A phenylalanine on a loop of the target, 50S ribosomal protein L19 from Candidatus Roizmanbacteria, offers a binder an aromatic ring to pack against, beside strands bearing more aromatic and charged side chains.

Target sequence: MANHIIVKDVDCKIGDTIKISYSFKEGDKFKKQIFQGILLAIKGEGNNRMITVRKLSHDNLGIERIFPVISPFIESVTVVKHGVVRRSKLYFIRKLSESELRDRLT

Starting design, a 75-residue helical minibinder: SESEEEKLQKAQARVYARMFYLYVKKERGEKLTPEEEKEVEEIMEEGKKVFGDKNGETLKEMLNSMKQMYKEMKQ

A model of the two together, with the target as the first chain:
Amino acid sequence: MANHIIVKDVDCKIGDTIKISYSFKEGDKFKKQIFQGILLAIKGEGNNRMITVRKLSHDNLGIERIFPVISPFIESVTVVKHGVVRRSKLYFIRKLSESELRDRLT
Amino acid sequence: SESEEEKLQKAQARVYARMFYLYVKKERGEKLTPEEEKEVEEIMEEGKKVFGDKNGETLKEMLNSMKQMYKEMKQ
């Protein structure tokens, strides 16, 4: 599994806190959003890569976003903090998200 | 001149943007034109090809991303 990825000319490593600025057009308006979180995973191969970023809220509710590396809606990426996250910690973070999803389906 | 990789990246970006456009239109309750109804099937098949996504797992994850973006639009 890849340990880093270049997104919008920025080299992002698993464990980094990254800030993603993205935008899309709705009708006549541009909607701009910032999503900041920990880069948890890189999936896919080559140009098909997708990244998973988990935002930690003040109340510990995790929100995960999946961004295709090639998404035209990404305007910029900034590495806010470099970090090294052990594989077991990343797995634990992912497991909580899956449990939350299960609760919503039942 | 564009490399084959650059051409593939552009096709992937185009597919993703078109899927999002069609998704948002349906979620807003707007009716797709007959041409757009055909495009849904074509864009999904093209997506499987350009993403190398035999089982549709990549497309499912992209749709989840689009659902989240739409949620933020509504809030």

That ring is the target's Phe73, and the binder meets it with helices 1 and 3. Every structure and binding verdict here comes from computation rather than experiment. Each round makes substitutions in the current lead, initially the starting design.

## Round 1: positions 51 and 72

Leucine in place of Phe51, with lysine in place of Glu72, gives a poorer predicted binder. In the lead, Phe51 on helix 2 rests against target Asn48 and Ile70, while Glu72 on helix 3 pairs with target Arg65. The variant cannot be placed reliably, and this round does not separate the two effects.

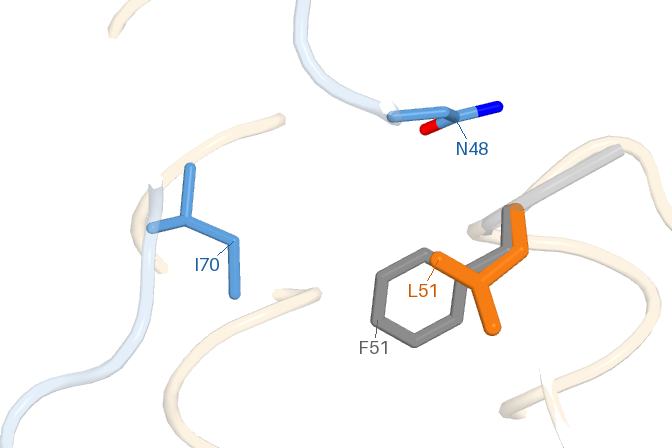
Leucine (orange) in place of Phe51 (gray), overlaid on the earlier pose, with target Asn48 and Ile70 in blue. The close-ups each come from a single predicted structure, whose polar contacts are dashed; the discussion ignores those that don't recur across predictions.

## Round 2: positions 16 and 65

With histidine in place of Tyr16 and asparagine in place of Ser65, predicted binding is reduced. Tyr16 on helix 1 covers target Pro68, Ser71 and Phe73, and Ser65 on helix 3 hydrogen-bonds to the backbone of target Ile66. No dependable complex emerges; the smaller ring, the bulkier amide or both could be responsible.

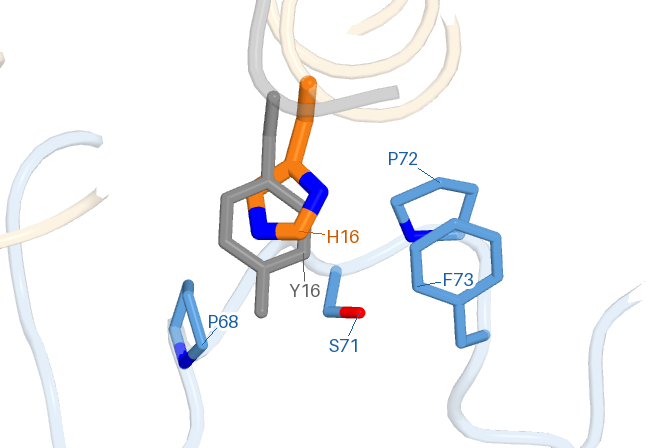
Histidine in place of Tyr16, near target Pro68, Ser71, Pro72 and Phe73.

## Round 3: position 61

Phenylalanine in place of Glu61 is expected to reduce affinity. This helix 3 glutamate forms a salt bridge with target Lys43 and leans on target Met50. The new binding mode is uncertain, but a bulky, uncharged ring cannot supply that charge pairing.

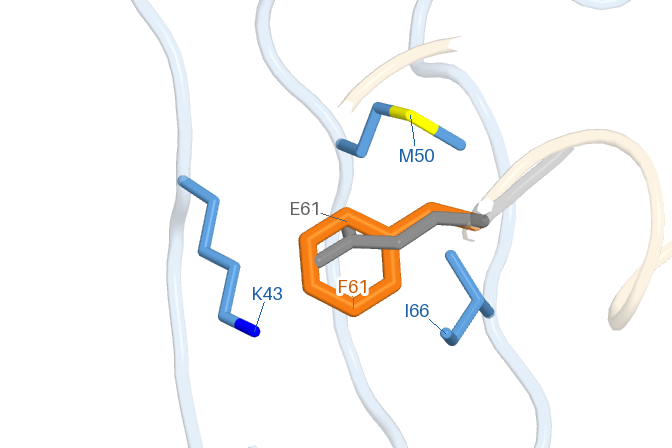
Phenylalanine in place of Glu61, overlaid on the earlier pose beside target Lys43, Met50 and Ile66.

## Round 4: position 69

Alanine in place of Met69 makes the design less likely to bind, by the model. Methionine reaches from helix 3 to the target's Tyr22 and Phe73 rings. A methyl group probably leaves that space unfilled, though there is no reliable structure to check.

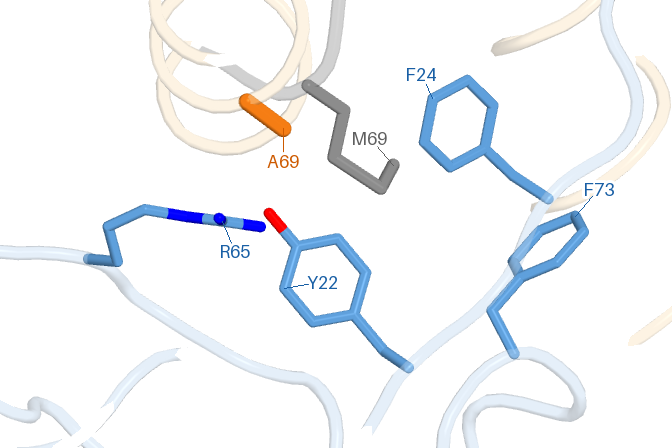
Alanine in place of Met69, among target Tyr22, Phe24, Arg65 and Phe73.

## Round 5: position 20

Predicted binding falls with proline in place of Phe20. The original ring packs against target Phe24 and Phe73. Proline removes it and may also distort helix 1, either of which could explain why the model finds no convincing fit.

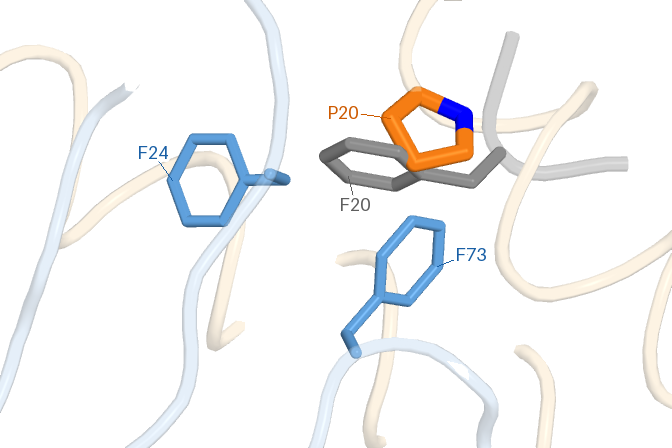
Proline in place of Phe20, overlaid on the earlier pose with target Phe24 and Phe73.

## Round 6: position 72

Lysine in place of Glu72, now alone, yields a poorer predicted binder. Glutamate hydrogen-bonds to target Tyr22 besides pairing with target Arg65. The variant's placement is uncertain, but lysine would plausibly repel that arginine. Whether the leucine in round 1 also does harm remains open.

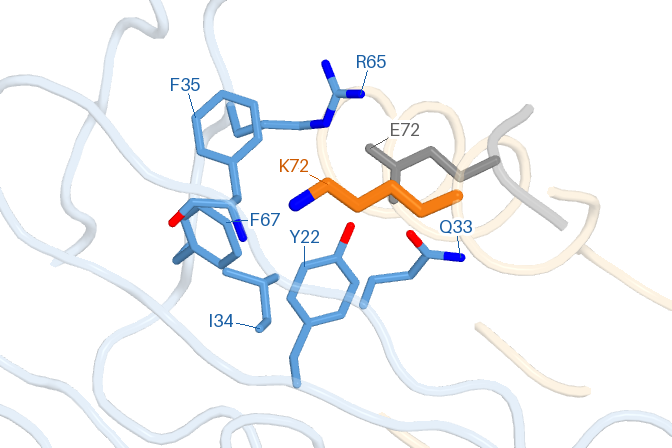
Lysine in place of Glu72, overlaid on the earlier pose near target Tyr22, Gln33 and Arg65.

## Round 7: position 20

Tyrosine in place of Phe20 is expected to reduce affinity. It adds only a hydroxyl, which may be costly to bury against the target's nonpolar Phe24 and Phe73, although the complex is too uncertain to confirm this. The starting design remains the current lead.

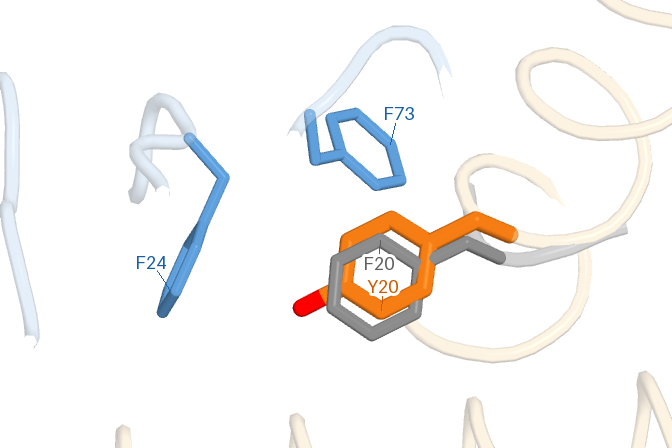
Tyrosine in place of Phe20, beside target Phe24 and Phe73.

## Round 8: position 72

Aspartate in place of Glu72 makes a better predicted binder and becomes the current lead. It keeps the hydrogen bond to target Tyr22 and the salt bridge to target Arg65, and adds packing against target Gln33. The shorter acid may hold the same partners while giving up less flexibility.

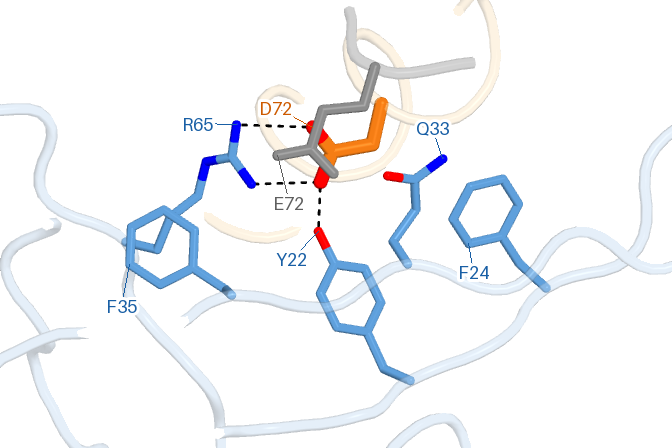
Aspartate in place of Glu72, with target Tyr22, Gln33 and Arg65.

## Round 9: position 65

With glycine in place of Ser65, predicted binding is reduced. The hydrogen bond to the backbone of target Ile66 disappears, as does one between binder Gln12 and target Asn47. Glycine scarcely reaches the target and may also loosen helix 3.

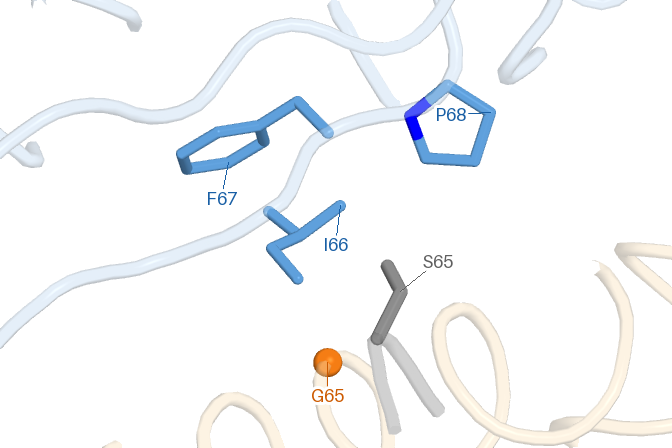
Glycine in place of Ser65, alongside target Ile66, Phe67 and Pro68.

## Round 10: position 8

Isoleucine in place of Leu8 leaves predicted binding essentially unchanged, so it is not kept. Both side chains only graze target Asn47 from helix 1, which suggests their shape matters little here.

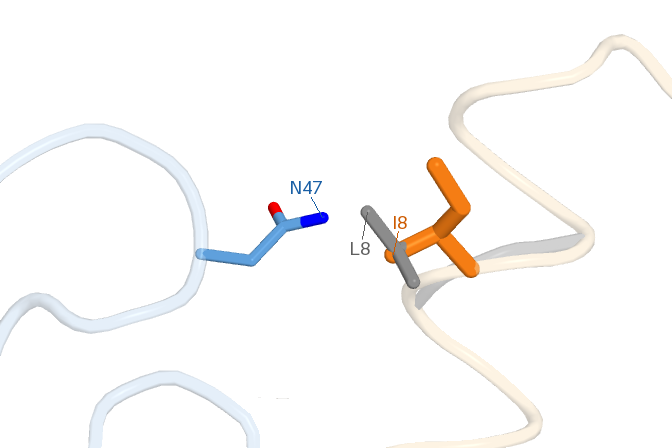
Isoleucine in place of Leu8, near target Asn47.

## Round 11: positions 17 and 68

Glycine in place of Ala17, together with isoleucine in place of Gln68, gives a far poorer predicted binder. In the lead, Ala17 touches target Phe73, while Gln68 lies against target Arg65 and hydrogen-bonds to the backbone of target Ile66. Glycine removes a packing methyl, and isoleucine's side chain cannot hydrogen-bond. Either loss could matter, and no trustworthy complex is predicted.

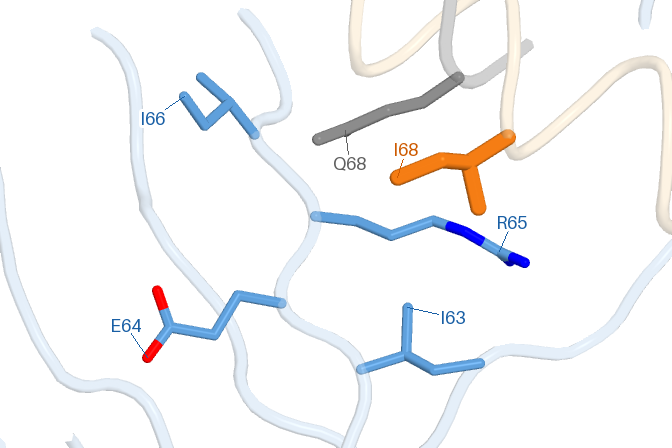
Isoleucine in place of Gln68, beside target Glu64, Arg65 and Ile66.

## Round 12: position 28

Predicted binding stays about level with methionine in place of Arg28, and the lead keeps arginine. Either residue merely brushes target Glu26 from helix 1. Elsewhere, binder Met73 gains contact with target Lys31 and binder Gln12 loses contact with target Ile70, to no evident net effect.

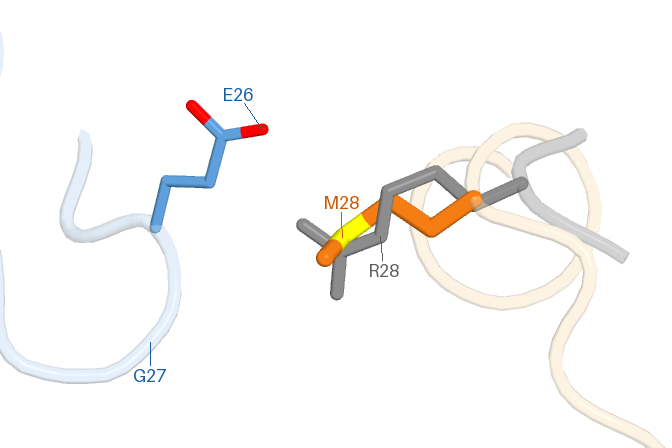
Methionine in place of Arg28, near target Glu26 and Gly27.

## Round 13: position 61

Aspartate in place of Glu61 is expected to enhance affinity and joins Asp72 in the current lead. Both acids pair with target Lys43 and touch target Met50, so the local contacts do not explain the gain. A small shift in seating may contribute: binder Tyr21 gains a hydrogen bond to the backbone of target Lys25, while binder Met73 leaves target Glu26.

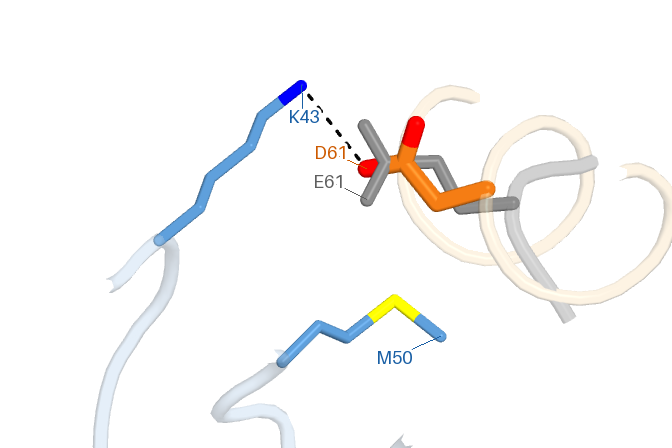
Aspartate in place of Glu61, with target Lys43 and Met50.

## Round 14: position 72

Leucine in place of Asp72 makes the design far less likely to bind, by the model. Leucine touches target Arg65 and keeps a backbone hydrogen bond to target Gln33, but loses the salt bridge and the hydrogen bond to target Tyr22. Since leucine and aspartate branch alike, this points to the carboxylate as what matters.

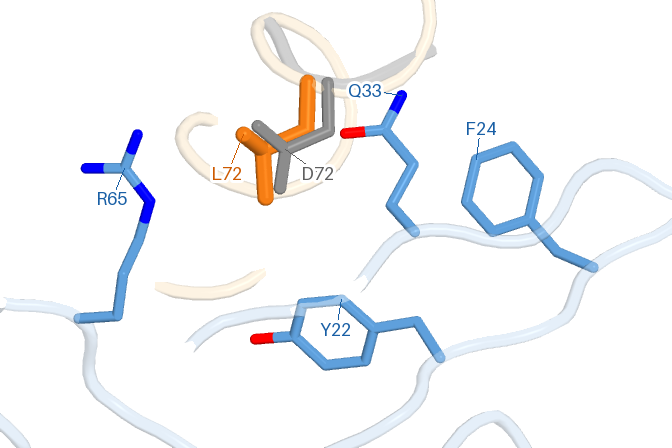
Leucine in place of Asp72, among target Tyr22, Phe24, Gln33 and Arg65.

## Round 15: positions 13 and 58

Serine in place of Ala13 and isoleucine in place of Thr58 leave predicted binding about the same, and the lead stands. Serine retains alanine's contact with target Pro72 and adds a hydrogen bond to the backbone of target Ile70. Position 58 touches target Asn48 either way. Binder Gln75 loses its backbone hydrogen bond to target Lys31, perhaps offsetting the new one.

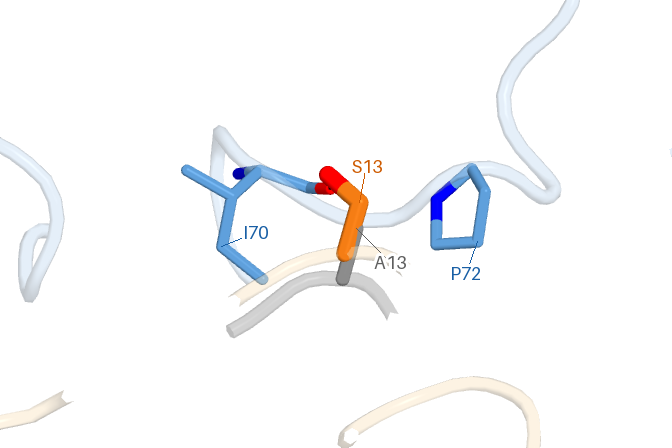
Serine in place of Ala13, next to target Ile70 and Pro72.

## Round 16: positions 17 and 51

With arginine in place of Ala17 and isoleucine in place of Phe51, predicted binding is sharply reduced. Ile51 still touches target Ile70 but loses the packing and backbone hydrogen bond with target Asn48. Arg17 contacts target Pro72 as well as Phe73, while binder Tyr16 and Tyr21 both come off that ring. Crowding by arginine is plausible, but neither substitution is tested alone.

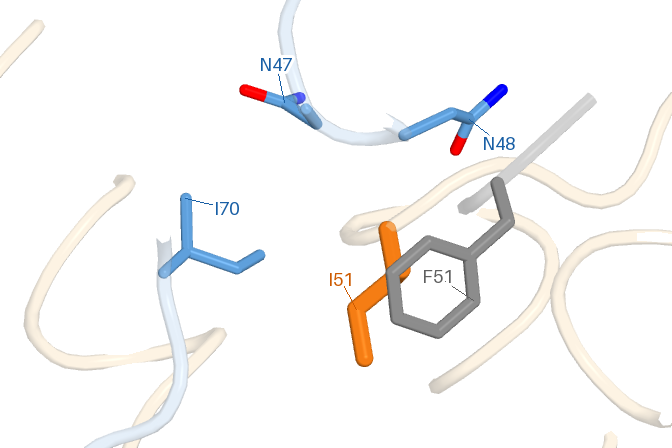
Isoleucine in place of Phe51, with target Asn47, Asn48 and Ile70.

## Round 17: positions 58 and 75

Isoleucine in place of Thr58, with leucine in place of Gln75, produces a better predicted binder, and both are kept. Position 58 on helix 3 still rests on target Asn48. At the binder's C-terminus, a backbone hydrogen bond to target Lys31 gives way to packing against target Phe24 and Lys31. Binder Tyr21 also reaches target Phe24, and binder Met73 meets target Tyr22. Fuller coverage of these rings may explain the gain, though the credit belongs to the pair.

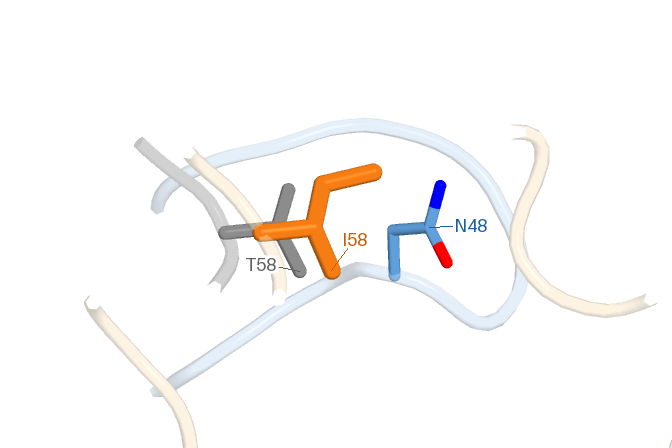
Isoleucine in place of Thr58, beside target Asn48.

## What the predictions favor

The best design overall carries Ile58, Asp61, Asp72 and Leu75. It is a far better predicted binder than the start, with a confidently modelled interface.

Final sequence: SESEEEKLQKAQARVYARMFYLYVKKERGEKLTPEEEKEVEEIMEEGKKVFGDKNGEILKDMLNSMKQMYKDMKL

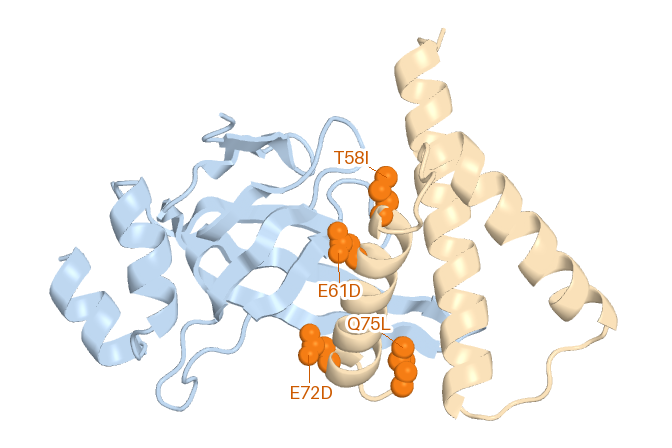
The final complex, with the target pale blue, the binder pale orange and side chains that differ from the start as orange spheres.

The predictions favor a largely nonpolar center over the target's Tyr22, Phe24 and Phe73, supplied by binder Tyr16, Ala17, Phe20, Tyr21, Met69 and Met73 and extended by Leu75. Phenylalanine is preferred to tyrosine or proline at binder position 20, and methionine to alanine at 69.

Around that center, they favor short polar side chains on helix 3. Aspartate does best at 72, facing target Tyr22 and Arg65, where lysine and especially leucine fare badly. At 61, aspartate beats glutamate and phenylalanine, although its salt bridge to target Lys43 is absent from the final model. At 65, serine offers the target backbone a hydroxyl that glycine lacks.

Paired substitutions suggest, less firmly, keeping aromatic Tyr16 and Phe51, small Ala17 and hydrogen-bonding Gln68 in the binder. Its peripheral positions 8 and 28 tolerate the replacements tried, with no predicted benefit.